The target is a YhbY family RNA-binding protein from Betaproteobacteria.

Target sequence: MTELTSSLRRSLRARAHSLHPVASISQKGLSEAVLAEIDRGLKAHELIKVRVYGVERGEREALLGEICNRLEAAPVQHIGNVLVVYRANPEAPLEPAKPVKKNASRAKPKSSAPPTAPRRRLKK

Starting minibinder: HVSLADMSGRERRRFLRNVRRLIRFFRRAARRITQAEDREAVEEYVGLLRASRRRGAAESMVIIAETLIDAAESEGIPAGEARRLYRRLLQ

Folding the sequences together gives this model.
Amino acid sequence: MTELTSSLRRSLRARAHSLHPVASISQKGLSEAVLAEIDRGLKAHELIKVRVYGVERGEREALLGEICNRLEAAPVQHIGNVLVVYRANPEAPLEPAKPVKKNASRAKPKSSAPPTAPRRRLKK
Amino acid sequence: HVSLADMSGRERRRFLRNVRRLIRFFRRAARRITQAEDREAVEEYVGLLRASRRRGAAESMVIIAETLIDAAESEGIPAGEARRLYRRLLQ
């Protein structure tokens, strides 16, 4: 399970409110197919919403914990029947098939890294 | 995709009025939620809906409203009025 700083968690919650849910869990629970769908959503977007139907709050909290344990993700928020889940993409550098430049994801701050990107901060 | 720029002035005023009604509905609904974490999450989203309305961000308003309807129903709060207002946002 990924640990989030309070600052990162707050930032993720601010980003999540306008997202559409990418997956749904029915009262039949967390099947392998649903889990695979959630995993794909995390790989594609890192920050996703999952809608849960027909399940009481305590069970929704348990589902959030199970999802995060099984997919090595972090819980961000639980609002009503929506769960917000985050996982940094551990394979992001490999998607382009350019291993020599795998750390080139450094163009985004997550490669950081430090420093590097003074110009990025200037654009706020 | 919903944009205030594509609406007539009359349509825009109606859209924003319906969102204001949704905000009022959800503020009252939040007071009926007994679990503090659930209530605080709903109140946070109501604040975000209000902020989106001030910005004129229609798509965000629609998305946030849908989340709040789902949240209210998951707490056992009847949301038929809110769903009717929400459908009018899409027209």

All structures here were modeled, and their effects on binding are estimates that have not been tested in an experiment.

## Variant 1: Tyr45→Asp

The starting design served as the first reference, the best design so far on which each swap was made. Tyr45, in binder helix 2, lay against target His17 and Ile79. Swapping it for aspartate was predicted to weaken binding. The variant could not be placed confidently on the target, perhaps because a short, charged side chain cannot cover the surface that an aromatic ring does.

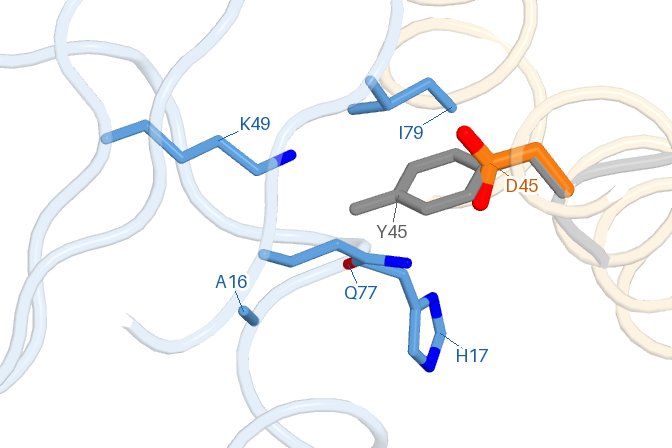
Tyr45→Asp overlaid on the reference pose, with the old side chain gray, the new one orange and target residues, including His17 and Ile79, blue. The close-ups each come from a single predicted structure, whose polar contacts are dashed; the text follows the consensus of the predictions, so the two can differ.

## Variant 2: Ala71→Ser

Ala71, in binder helix 3, grazed target Ile79 and Gly80. With serine there, the variant scored below the reference. No reliable bound arrangement emerged. Serine adds only a hydroxyl, but that polar group may be costly to bury beside an isoleucine.

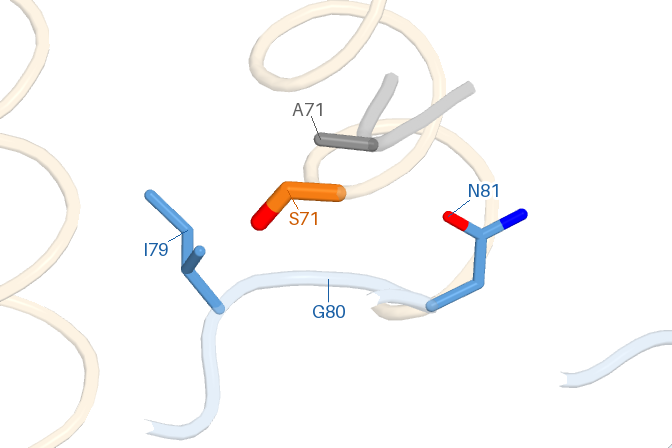
Ala71→Ser beside target Ile79, Gly80 and Asn81.

## Variant 3: Ala71→Trp

The same alanine, with its light contact to target Ile79 and Gly80, was next swapped for tryptophan. The result was a predicted loss, and the binder's placement was uncertain. The large ring probably lacked room. Together with serine, it suggested that this position suits a side chain that is both small and nonpolar.

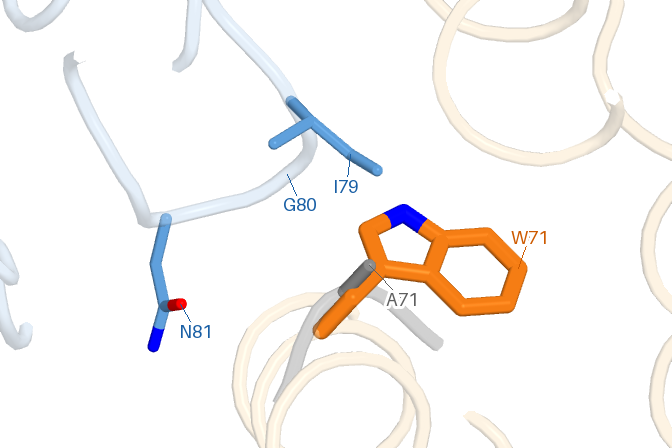
Ala71→Trp overlaid on the reference pose, near target Ile79, Gly80 and Asn81.

## Variant 4: Asp38→Val

Valine replaced Asp38 of binder helix 2, which formed a salt bridge with target Arg57. This variant was inferior by the score and had no dependable pose. Valine cannot pair with arginine's positive charge, so the missing salt bridge was a likely cause.

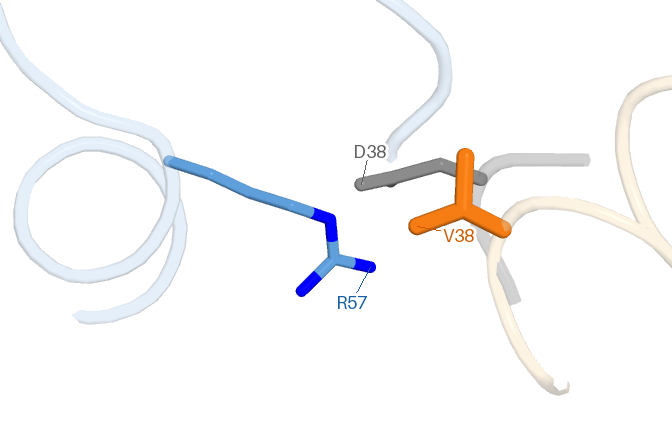
Asp38→Val with target Arg57.

## Variant 5: Tyr45→Leu

Binder Tyr45, resting on target His17 and Ile79, was changed to leucine. The variant scored below the reference, and its binding mode was left unresolved. Since both a charged and a nonpolar replacement had fallen short, the reach and flat face of the ring probably mattered.

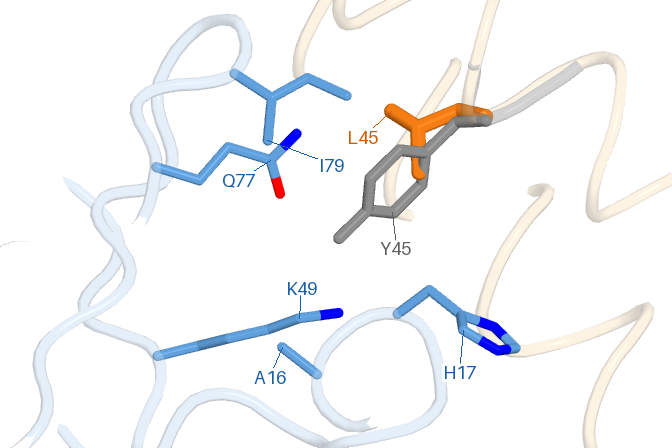
Tyr45→Leu overlaid on the reference pose, with target residues including His17 and Ile79.

## Variant 6: Glu44→Arg

Glu44, in binder helix 2, made a hydrogen bond to target Gln77. Reversing its charge with arginine was predicted to weaken binding. The modeled complex was too uncertain to reveal new contacts, though repulsion from nearby target Arg13 was a plausible explanation.

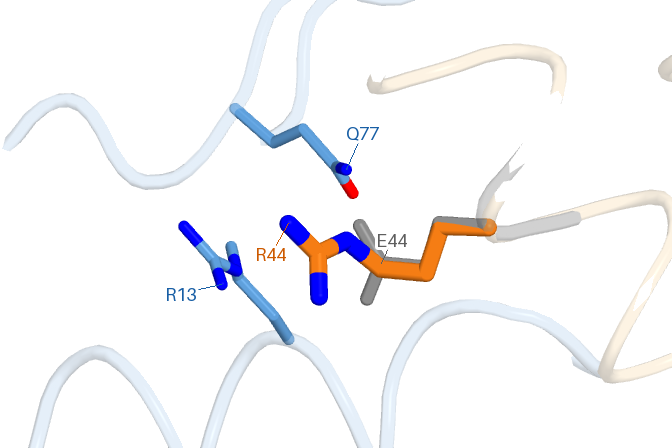
Glu44→Arg overlaid on the reference pose, near target Arg13 and Gln77.

## Variant 7: Asp70→Arg

Asp70, in binder helix 3, formed a salt bridge with target Arg51 and leaned on target Asn81. Arginine in its place brought a predicted loss, and the starting design remained the reference. No trustworthy pose was found, possibly because the swap turned an attractive charge pair into two like charges.

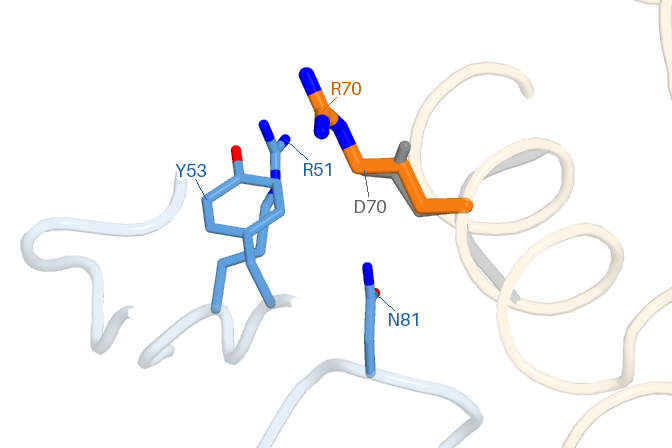
Asp70→Arg overlaid on the reference pose, with target Arg51, Tyr53 and Asn81.

## Variant 8: Gln35→Tyr

Gln35 sat in a binder loop and had no consistent contact with the target. The tyrosine variant was superior by the score and became the reference. The binder shifted on the target, but tyrosine found no lasting partner either, so direct contacts did not explain the gain.

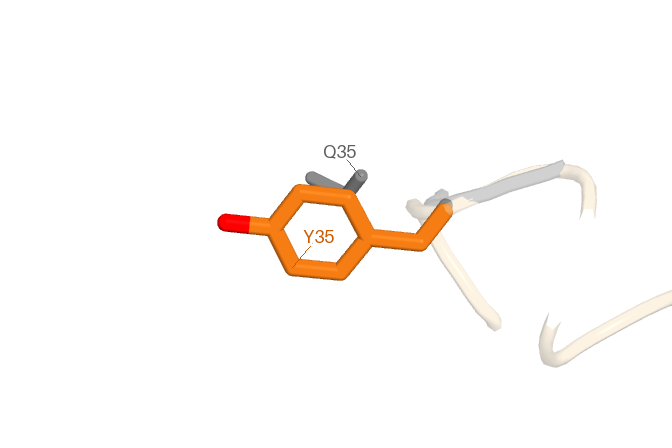
Gln35→Tyr with the earlier binder overlaid on the new pose and no target residue close enough to draw.

## Variant 9: Ala41→Thr

On the design now carrying Tyr35, threonine replaced Ala41, a helix 2 residue nestled against target Ile79. The variant scored below the reference. Threonine kept that contact and also reached target Gln77, so touching more of the target was no guarantee of improvement. Its branched side chain may have crowded a spot where the two proteins approach closely.

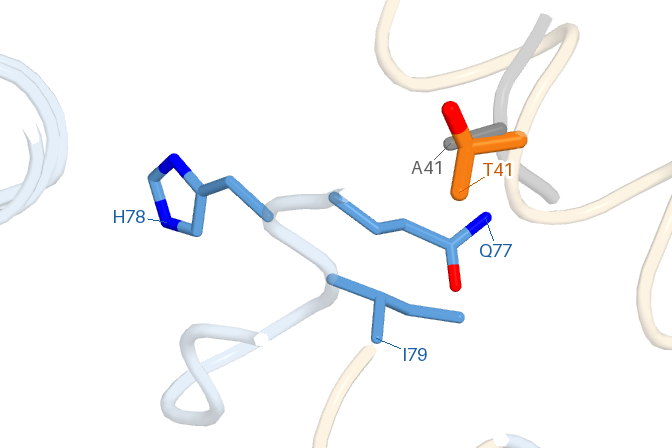
Ala41→Thr beside target Gln77, His78 and Ile79.

## Variant 10: Leu90→Glu

Leu90, in binder helix 4, only brushed Leu122 near the end of the target chain. Swapping it for glutamate left the score essentially unchanged, and the swap was not kept. Glutamate made no persistent target contact, suggesting that the original touch had contributed little.

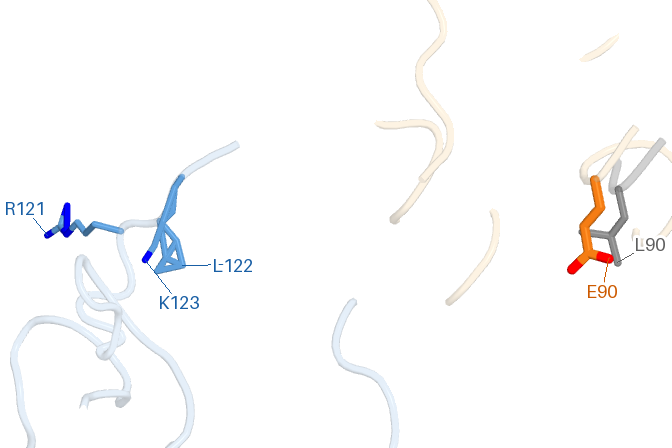
Leu90→Glu with target Arg121, Leu122 and Lys123.

## Variant 11: Ser74→Asn

Ser74, in binder helix 3, made glancing contact with target Arg60, Gly80 and Asn81. Asparagine there was predicted to weaken binding. It formed a hydrogen bond to target Asn81, but the pose moved and binder Asp70 lost its hydrogen bonds to that residue, including the backbone bond. The new interaction seemed to have come at the expense of more useful ones.

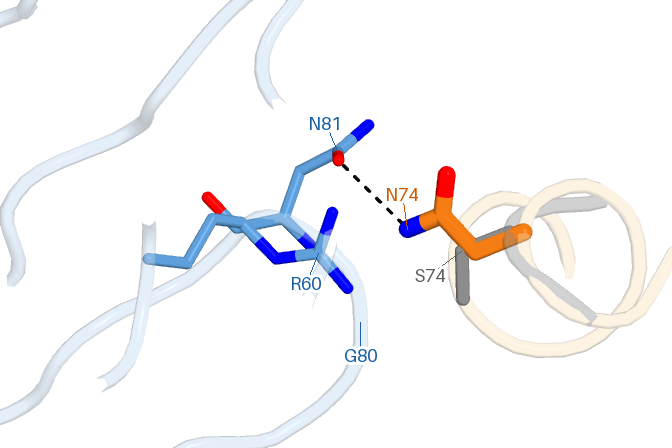
Ser74→Asn near target Arg60, Gly80 and Asn81, with the earlier binder overlaid on the new pose.

## Variant 12: Glu44→Leu

In the current reference, binder Glu44 lay along target Arg13, formed a salt bridge with it and hydrogen-bonded to target Gln77. Swapping it for leucine gave a predicted gain, making this variant the new reference.

The binder repositioned, and leucine rested against target Arg13 without either polar interaction. Arginine has a hydrocarbon stem as well as a charged tip, so a nonpolar neighbor can suit it. Glutamate's bonds may not have repaid the cost of shedding water, while leucine also avoided the positive charge tried here earlier.

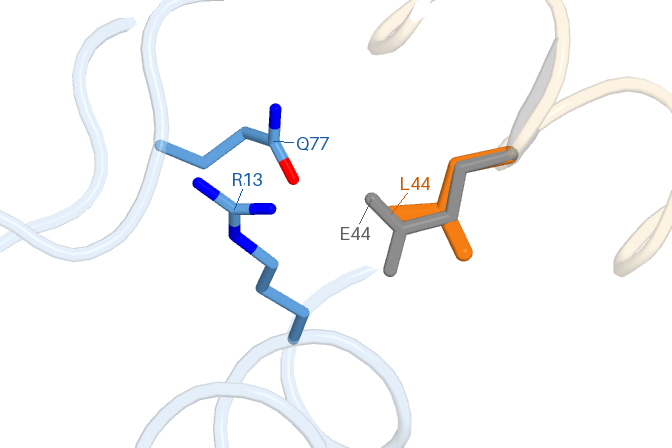
Glu44→Leu near target Arg13 and Gln77, with the earlier binder overlaid on the new pose.

## Variant 13: Leu48→Ile

With Tyr35 and Leu44 in place, isoleucine replaced binder Leu48, which met target His17 from helix 2. The variant scored about level with the reference and was set aside. Although the pose changed, isoleucine touched the same histidine, probably offering much the same nonpolar surface as its isomer.

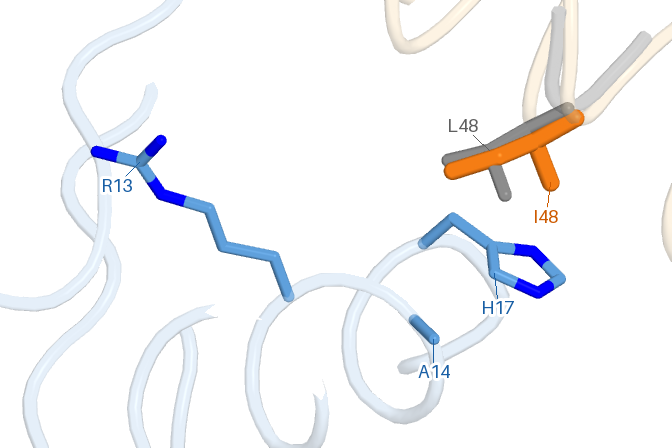
Leu48→Ile beside target Arg13, Ala14 and His17.

## Variant 14: Leu48→Tyr

Binder Leu48, still against target His17, was then swapped for tyrosine. This was predicted to strengthen binding greatly, and the variant became the reference.

In an adjusted pose, tyrosine kept the contact with target His17, extended across target Arg13 and Ala14, and hydrogen-bonded to the backbone of that alanine. The ring likely covered more of the target helix than leucine or isoleucine could, with the hydroxyl anchoring its tip. No variant separated these two contributions.

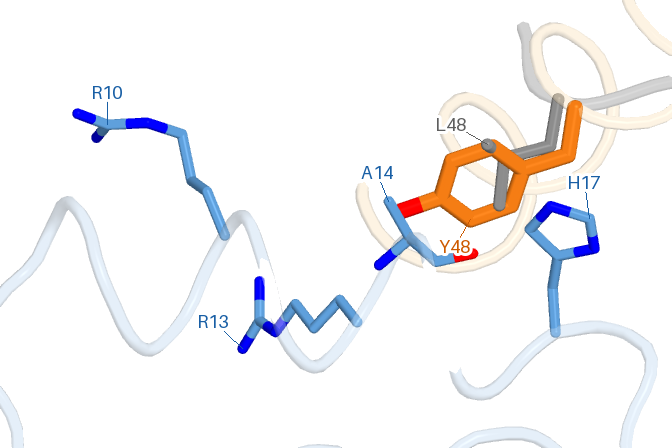
Leu48→Tyr with target Arg10, Arg13, Ala14 and His17.

## Variant 15: Glu37→Val

Glu37, in binder helix 2, only just reached target Arg57. Changing it to valine made no appreciable difference to the score, so the reference stayed. Valine skimmed the same arginine. The contrast with valine at binder position 38 suggested that Asp38 was the acid that mattered for this charge pairing.

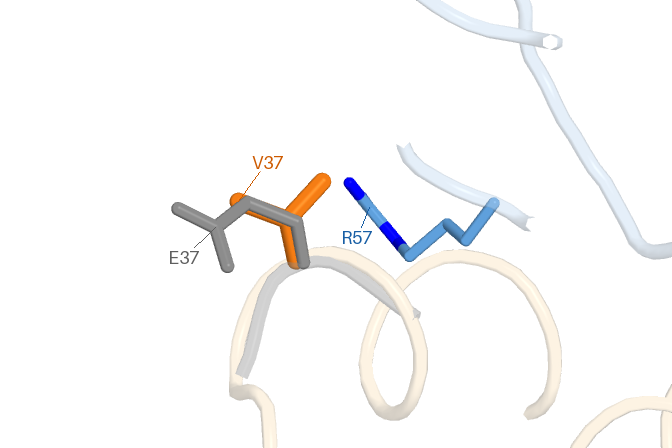
Glu37→Val with target Arg57.

## Variant 16: Ala41→Leu

Leucine replaced binder Ala41, which sat against target Ile79. The variant scored far below the reference.

Leucine met target Gln77 instead, and the binder shifted. Binder Tyr45 gained packing and a hydrogen bond with target Gln77, and binder Glu59 gained a hydrogen bond to target His20. However, binder Asp38 and Leu44 lost their packing against target Arg57 and Arg13, respectively, and binder Tyr48 lost its bond to the backbone of target Ala14. As with threonine, extra bulk probably did not fit, and here it appeared to disturb contacts along helix 2.

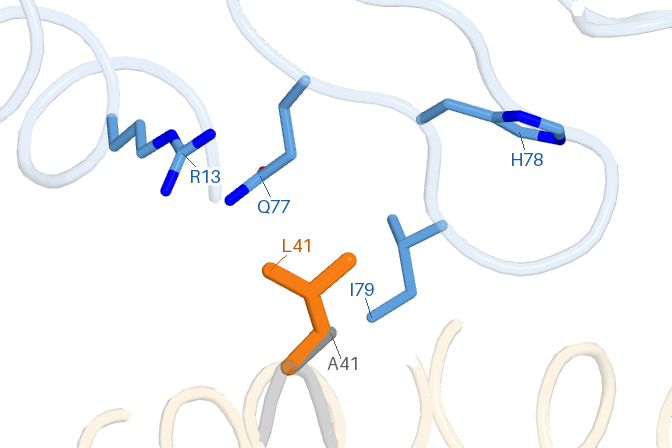
Ala41→Leu near target Arg13, Gln77, His78 and Ile79, with the earlier binder overlaid on the new pose.

## What the predictions favor

The best design was variant 14, carrying Gln35→Tyr + Glu44→Leu + Leu48→Tyr. It was far superior to the start by the score, and its interface was modeled with confidence.

Final sequence: HVSLADMSGRERRRFLRNVRRLIRFFRRAARRITYAEDREAVELYVGYLRASRRRGAAESMVIIAETLIDAAESEGIPAGEARRLYRRLLQ

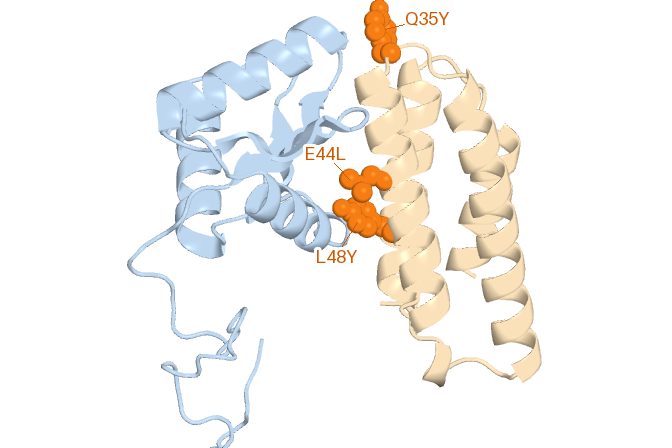
The final complex, with the target pale blue, the binder pale orange and the side chains changed from the start as orange spheres.

The predictions favored a binder that engaged this target through helices 2 and 3, with tyrosines at positions 45 and 48. The first spanned target His17 and Ile79, while the second covered target Arg13, Ala14 and His17 and bonded to the backbone. Leucine suited binder position 44, beside target Arg13, better than either charged residue. Binder Tyr35 helped for reasons the contacts left open.

Acidic side chains were favored at binder positions 38 and 70, opposite target Arg57 and Arg51, and alanines at positions 41 and 71, against target Ile79. Binder Ile63 on target Ser18 and His20, binder Ile64 on target His17, and binder Thr67 on target Ile79 completed the interface but were never varied.

The predictions argued against enlarging those alanines, removing the ring at position 45, giving up either acid, placing arginine at 44 or 70, or adding a hydrogen bond at 74 that cost binder Asp70 its own bonds to target Asn81.